# Minibinder mutations at the interface with a Nitrospira transcriptional regulator

The target is a transcriptional regulator from Nitrospira, or possibly one domain of it.

Target sequence: MEPIIPRDVGLFILKRIDSIAQLEAVLLLRQSPDTWWECKEVADRLYIPEKNCAPILAGLCGQGLLVCVNEQTKPVYRYRPDTGDLREMVDRLAYYYSKHLVPVSNLVHAKARTRIEGFARAFDLTSEE

Starting binder sequence: QSLEAAKIMAERVIKSFKRQGNSEETIREIFRKQGLIEEGEDLKEVIVNLLMLMNNFNAEGGPQFRLEEDEDGNIRVVKIPHQ

Predicted structure:
Amino acid sequence: MEPIIPRDVGLFILKRIDSIAQLEAVLLLRQSPDTWWECKEVADRLYIPEKNCAPILAGLCGQGLLVCVNEQTKPVYRYRPDTGDLREMVDRLAYYYSKHLVPVSNLVHAKARTRIEGFARAFDLTSEE
Amino acid sequence: QSLEAAKIMAERVIKSFKRQGNSEETIREIFRKQGLIEEGEDLKEVIVNLLMLMNNFNAEGGPQFRLEEDEDGNIRVVKIPHQ
């Protein structure tokens, strides 16, 4: 039985995508790949605070999905996957997100919950000295 | 939480673990056992990212996790009780 989300797309989400806001940020910039965006512009389009958007964009740059340059003291961002394979994977992610919004969103949130639960457990191990 | 607030809190988290007698290497091993950190990753950066992840998760799905700080300054992450 074929899964709703292909295995390679699912693994990419598990490795690279930490939030719905992050997913929507990369896909927004992908729609206009020749456009440079300030953080505030992205944040306004996603309906999130600029202070929450800035680390998302910086993280996407660190992953090789965006490029960031400074323009007159402020960073601007553009969609630019480092490799053709990465670009192709983001294209597949965009397709499956558009077709299977709820399953993709659930996978992103399940991943995040698992990591946060592990974080919480780390404090319990310390308290058992 | 902004990135700057998360950096400050990550330092407090590390200090809390150390106050309880854990060396940095012990903290890293605890985190490694939970799948939170890999070799070569910076512990403070990992904690900053986990705090930002928790903040985004709470914002997207409603509050489910929070930080607690006791009178001695010891910090933990706890799941918010359901009604």

All structures and effects reported here are predictions from a structural model, plausible but untested by experiment.

## Helix 3 and strand 2

Step 1 combines L53I and A59R in binder helix 3, with a predicted effect that is favorable for binding. I53 keeps the leucine's contacts with target D18, A112 and I116 but leaves R115, which binder L50 now meets. R59 reaches target P49, where alanine had no steady contact, and binder N56 settles against target S19. This wider contact may explain the gain, though neither mutation can be credited alone. The double mutant becomes the current lead.

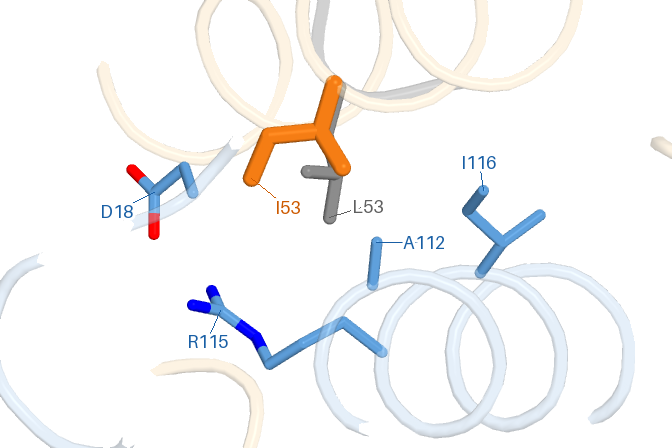
L53I beside target D18, A112, R115 and I116, with the old side chain in gray, the new one in orange and target residues in blue. In every panel, a dashed line is a polar contact in that particular model; only those that persist from model to model count as bonds in the text.

In step 2, introducing R59T in helix 3 and V77L in strand 2 lowers the predicted affinity. T59 trades packing on target P49 for a hydrogen bond to target N52. L77 meets target F119, A120 and F123 as valine did, but its extra length may disturb the fit: despite new contacts elsewhere, binder F17, F65 and R76 lose touch with target A122, E117 and F123, respectively. Neither mutation is kept.

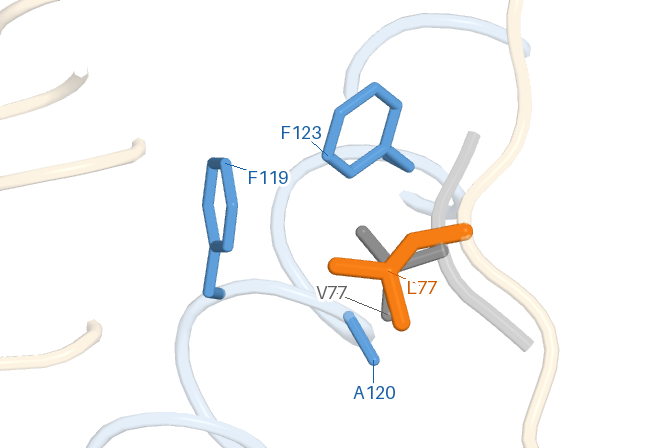
V77L with target F119, A120 and F123.

In step 3, E60D in helix 3 produces much looser predicted binding than the current lead. Glutamate packs on target I20 and hydrogen-bonds to target H109 and the backbone of I20 and A21. Aspartate retains only the bond to H109. It has the same charge but is one carbon shorter, which suggests that reach matters here. E60 stays.

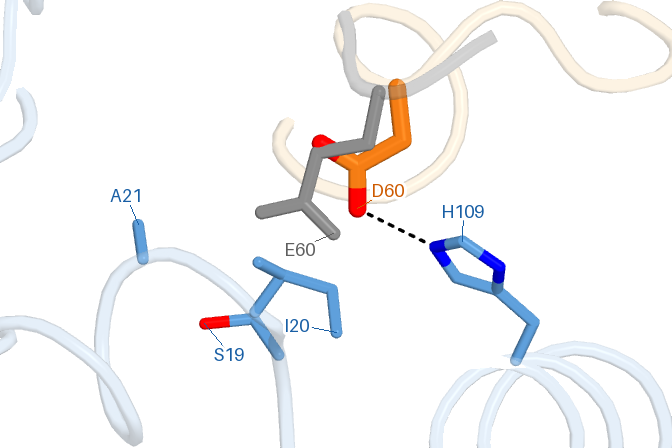
E60D with target S19, I20, A21 and H109.

## Helices 1 and 2 and the neighboring interface

Step 4, G21Y in the loop after binder helix 1, is predicted to bring a large decline from the current lead. Glycine only grazes target S127, whereas tyrosine packs on target T126 and hydrogen-bonds to its backbone. These added contacts do not explain the decline; the loop may need a backbone shape that glycine adopts more easily. Glycine is retained.

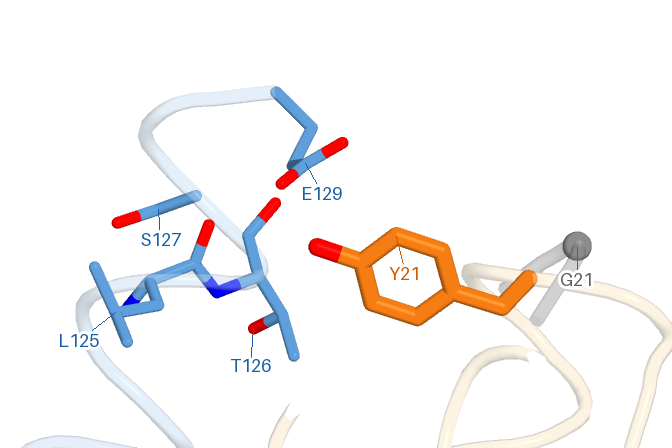
G21Y with target L125, T126, S127 and E129.

Step 5 tests E29L in helix 2, and its predicted effect on binding is about neutral. Neither side chain makes steady contact with the target, so exchanging a charge for a hydrophobic group probably leaves the interface undisturbed. The current lead is unchanged.

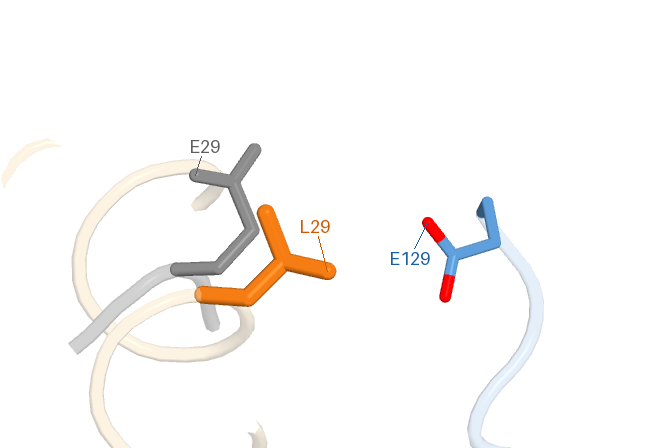
E29L with target E129.

In step 6, introducing K33M in helix 2 and L50E in helix 3 reduces the predicted affinity. M33 brushes target L125, where lysine had no steady contact. E50 still lies against target R115 and F119 and adds a salt bridge to R115. The cost of partly burying a carboxylate beside a phenyl ring may outweigh that bridge, although the mutations are not tested separately. Both are dropped.

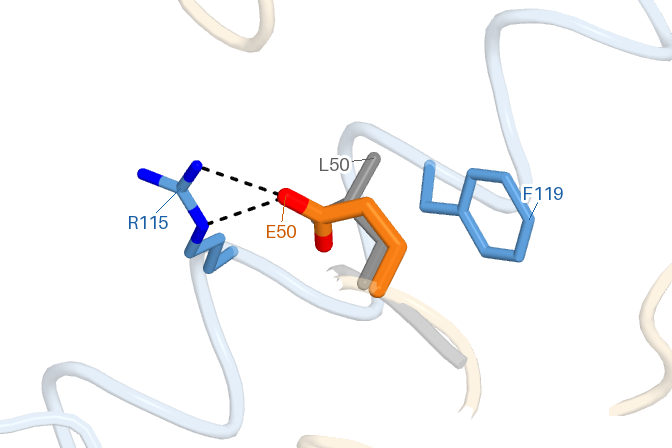
L50E with target R115 and F119.

In step 7, F31I in helix 2 with R59A in helix 3 gives weaker predicted binding than the current lead. F31 packs on target F119 and A122, which the smaller isoleucine hardly reaches. A59 gives up target P49, and binder Q34 loses target L125. Both mutations remove packing surface, so either could be responsible, and neither is carried forward.

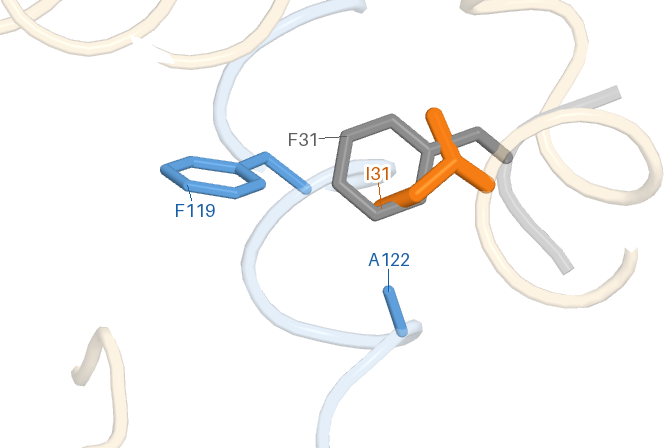
F31I with target F119 and A122.

## The strands and their neighbors

Step 8, F65K in strand 1, is predicted to fall far below the current lead. The phenyl ring rests on target I116 and E117, while lysine makes only glancing contact and forms no salt bridge with E117. Binder R76 and V77 also lose target F123 and F119, respectively, although binder I75 gains F123. The ring probably helps seat the strands against the target, and it is retained.

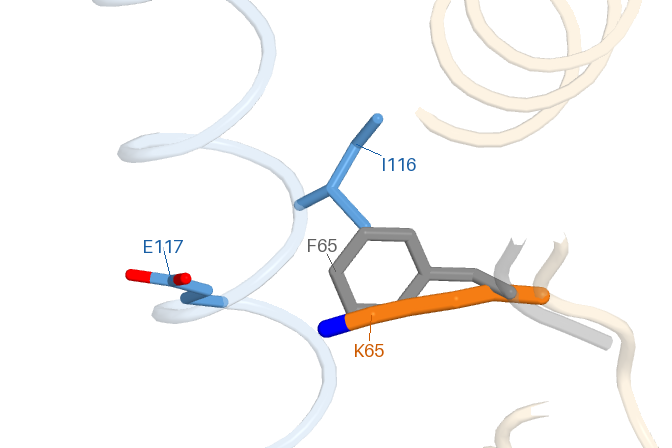
F65K with target I116 and E117.

Step 9 pairs V13S in helix 1 with R76E in strand 2, a combination predicted to be unfavorable for binding. S13 still contacts target F123 but offers less hydrophobic surface than valine. Position 76 stops packing on F123 and now places a negative charge near target D124. Binder F17 also loses target A122, while contacts form at target F123, T126 and S127. Repulsion and poorer packing are both plausible causes, and the pair is discarded.

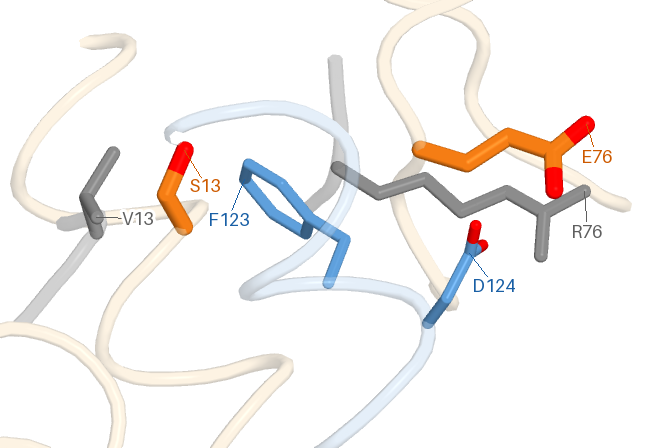
R76E and V13S with target F123 and D124.

## Helix 3 and its partners in helix 2

In step 10, introducing E60L into helix 3 sharply lowers the predicted affinity. The variant has no reliably modelled position on the target, so its contacts cannot be read. A leucine side chain cannot form glutamate's hydrogen bonds to target I20, A21 and H109. Together with E60D, this suggests that the site needs both length and a hydrogen-bonding tip. E60 is kept.

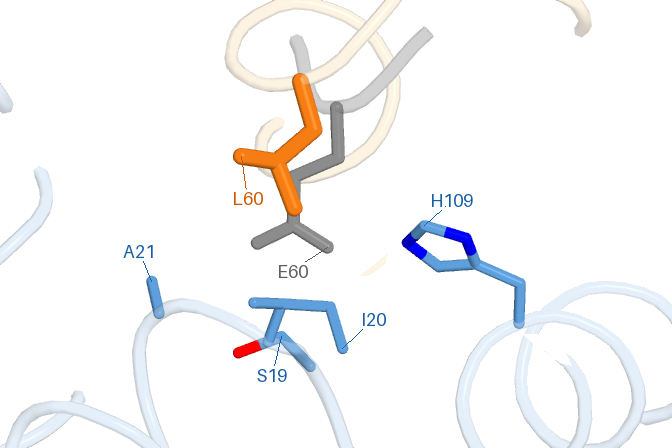
E60L, with the variant laid onto the earlier design's pose, beside target S19, I20, A21 and H109.

In step 11, I53Y in helix 3 produces far looser predicted binding than the current lead. Tyrosine keeps target D18 and A112 but exchanges I116 for R115, and binder S2 loses target K51. The original leucine touched R115 while still holding I116. The ring is probably too bulky to sit against both A112 and I116 as the aliphatic side chains do, and I53 remains.

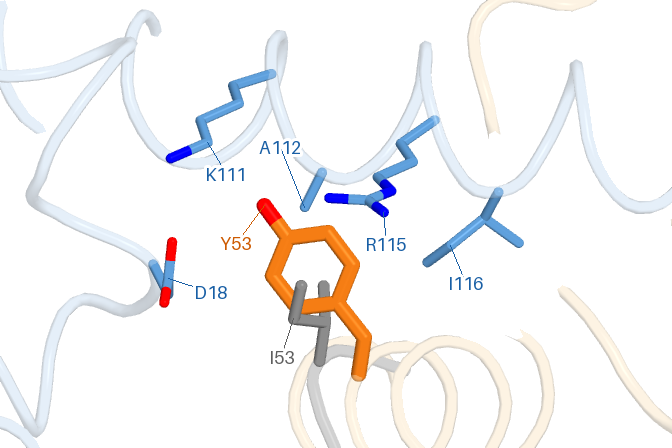
I53Y with target D18, K111, A112, R115 and I116.

Step 12 joins Q34P in helix 2 with F57I in helix 3, and the prediction is a steep decline from the current lead. Proline, which also tends to disrupt helices, loses glutamine's packing on target G118 and L125 and its hydrogen bond to R121. I57 holds target A112 and I116 but no longer spans to H109 and R113. Binder L50 gains target I116, while binder R59 loses target P49. The damage cannot be divided between the mutations, and both are dropped.

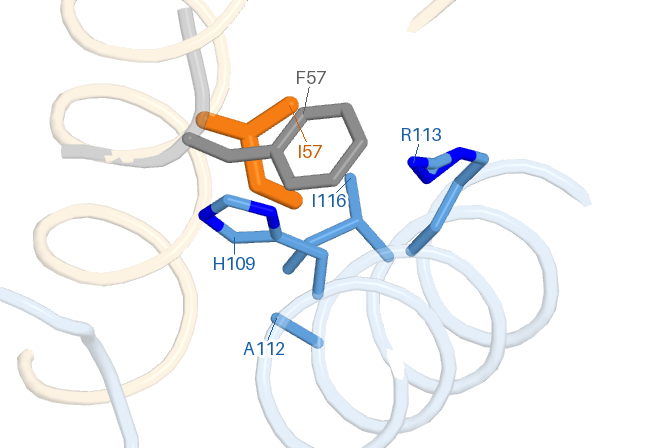
F57I with target H109, A112, R113 and I116.

Step 13 makes N55E in helix 3, which is predicted to favor binding. Asparagine only skims target N52, whereas glutamate hydrogen-bonds to it. The longer side chain probably brings a good acceptor within comfortable reach of the target's amide. The variant becomes the current lead, carrying I53, E55 and R59.

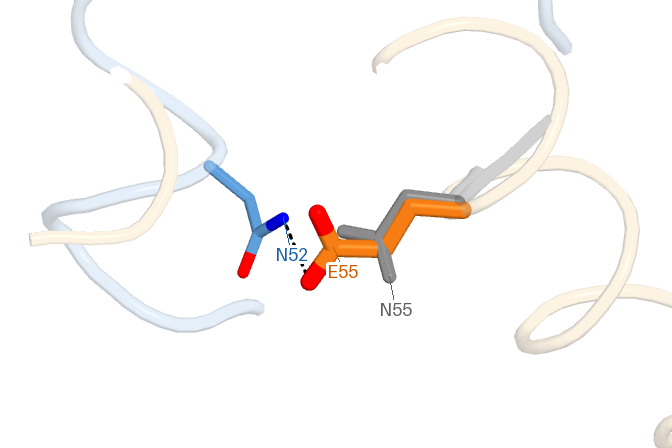
N55E with target N52.

In step 14, introducing M54Y into helix 3 greatly lowers the predicted affinity. Both side chains pack on target I116. Binder Q64 loses its hydrogen bond to target R113, but binder L3 gains target P55 and binder K79 forms a salt bridge with target E117. The contacts do not account for so large a drop; a rigid ring may fit poorly where methionine can bend. M54 stays.

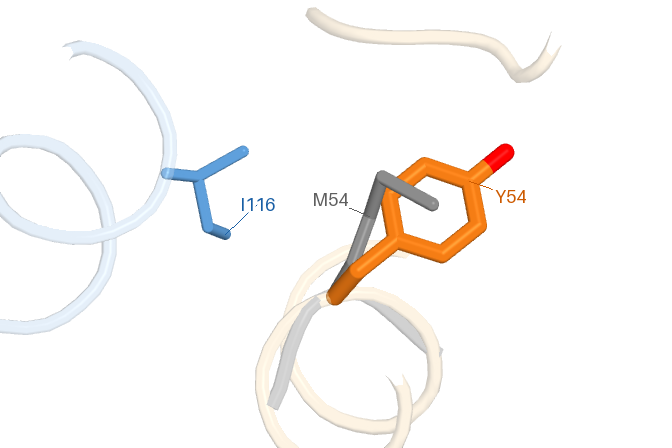
M54Y with target I116.

In step 15, F31W in helix 2 with E60N in helix 3 gives much weaker predicted binding than the current lead. The model cannot place this variant on the target with confidence. Tryptophan may crowd the site F31 occupies against target F119 and A122, while asparagine, about as short as aspartate, may miss the backbone of target I20 and A21. The earlier results at position 60 suggest that E60N could suffice, leaving the effect of F31W unknown. Neither is kept.

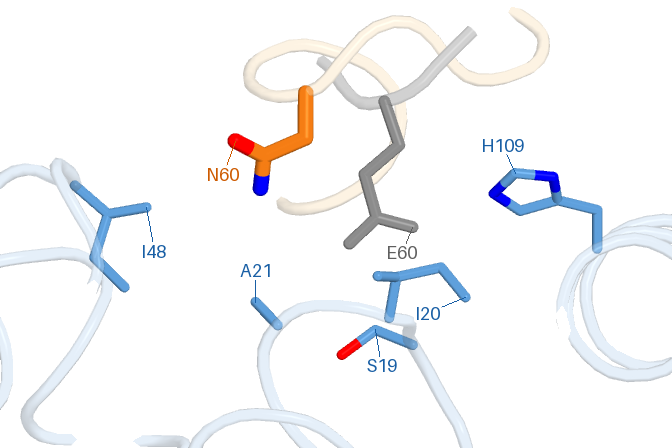
E60N with target S19, I20, A21, I48 and H109.

## The edges of the interface

Step 16, G61V in helix 3, is a predicted improvement over the current lead. Glycine has no steady target contact, while valine packs on target H109 and probably fills a small gap. Binder L3 also meets target P55, and the backbone of binder L36 hydrogen-bonds to target R115. The bond from binder Q64 to target R113 disappears, so it seems dispensable. This variant becomes the current lead.

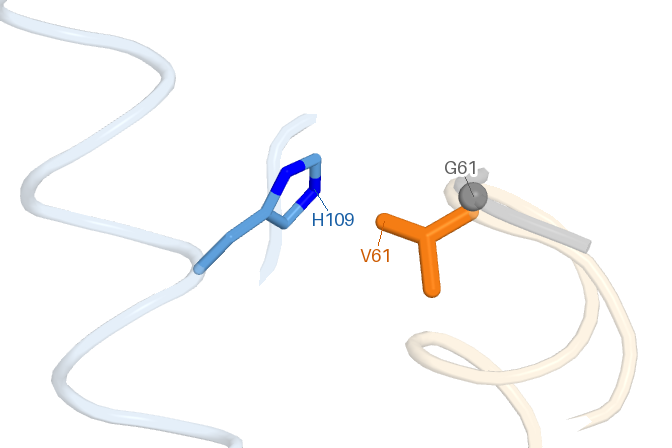
G61V with target H109.

Step 17 tests V61F at the same position, with a predicted effect that is strongly unfavorable for binding. Phenylalanine also packs on target H109, but binder F57 loses that residue. Binder E60 now packs on H109 and gives up both target S19 and its hydrogen bond to the backbone of target I20. The larger ring appears to displace its neighbors, and V61 is retained.

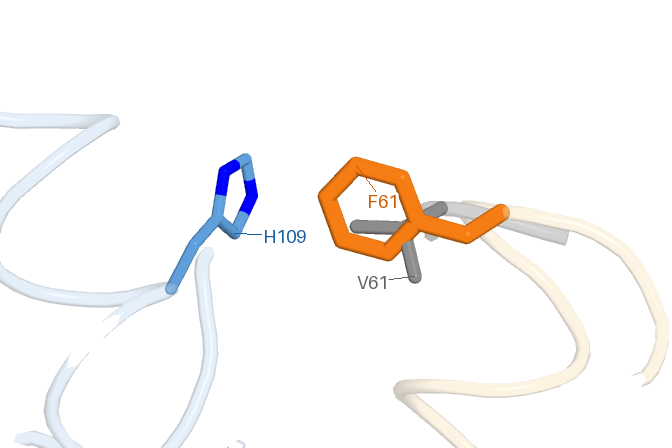
V61F with target H109.

In step 18, introducing Q20M into helix 1 leaves the predicted affinity about the same. Both side chains touch target T126 and S127 only lightly, and the loss of contact between binder L3 and target P55 has little apparent cost. The mutation is not carried forward.

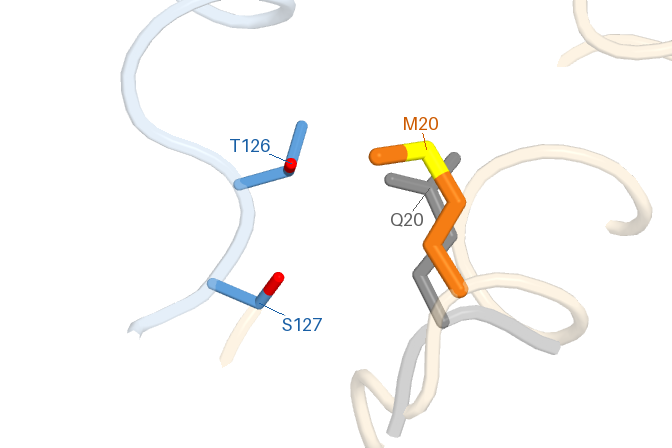
Q20M with target T126 and S127.

## The resulting interface

The best design is the lead from step 16, carrying L53I, N55E, A59R and G61V. It is predicted to bind far better than the starting design, and its interface is modelled with confidence.

Final binder sequence: QSLEAAKIMAERVIKSFKRQGNSEETIREIFRKQGLIEEGEDLKEVIVNLLMIMENFNREVGPQFRLEEDEDGNIRVVKIPHQ

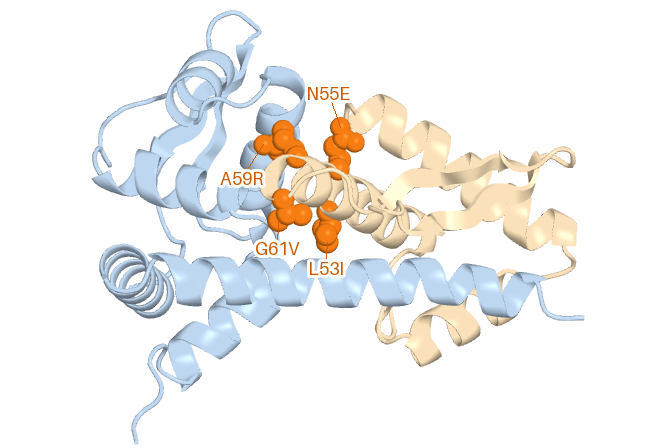
The whole final complex, with the target in pale blue, the binder in pale orange and side chains that differ from the start as orange spheres.

The predictions favor close, largely hydrophobic coverage of the target's helical surface from H109 to T126. Binder I53, M54, F57 and F65 surround target I116, with aliphatic or flexible side chains preferred at 53 and 54 and an aromatic ring at 65. Binder V13, F17, I30, F31, L36, L50, L51 and V77 cover target F119, A122 and F123. Support for keeping V13, F31, L50, F57 and V77 is less certain, because they are changed only in pairs.

The clearest polar preference is glutamate at binder position 60, long enough to link the backbone of target I20 and A21 with H109. Beside it, position 61 favors a small hydrophobic side chain such as valine. Glutamate is also favored at 55, probably for reaching target N52, although that bond does not persist in the model of the final complex. Binder Q34, R59 and R76 suit target R121, P49 and D124, respectively, on evidence from paired mutations.

The predictions disfavor the bulky rings tried at binder positions 21, 53, 54 and 61, a shorter or nonpolar side chain at 60, and lysine at 65. More tentatively, they disfavor acids at 50 and 76 and proline at 34, while the changes at 20 and 29 make little difference. An added contact or salt bridge is no guarantee of better predicted binding: the favored side chains are those that fit without displacing their neighbors.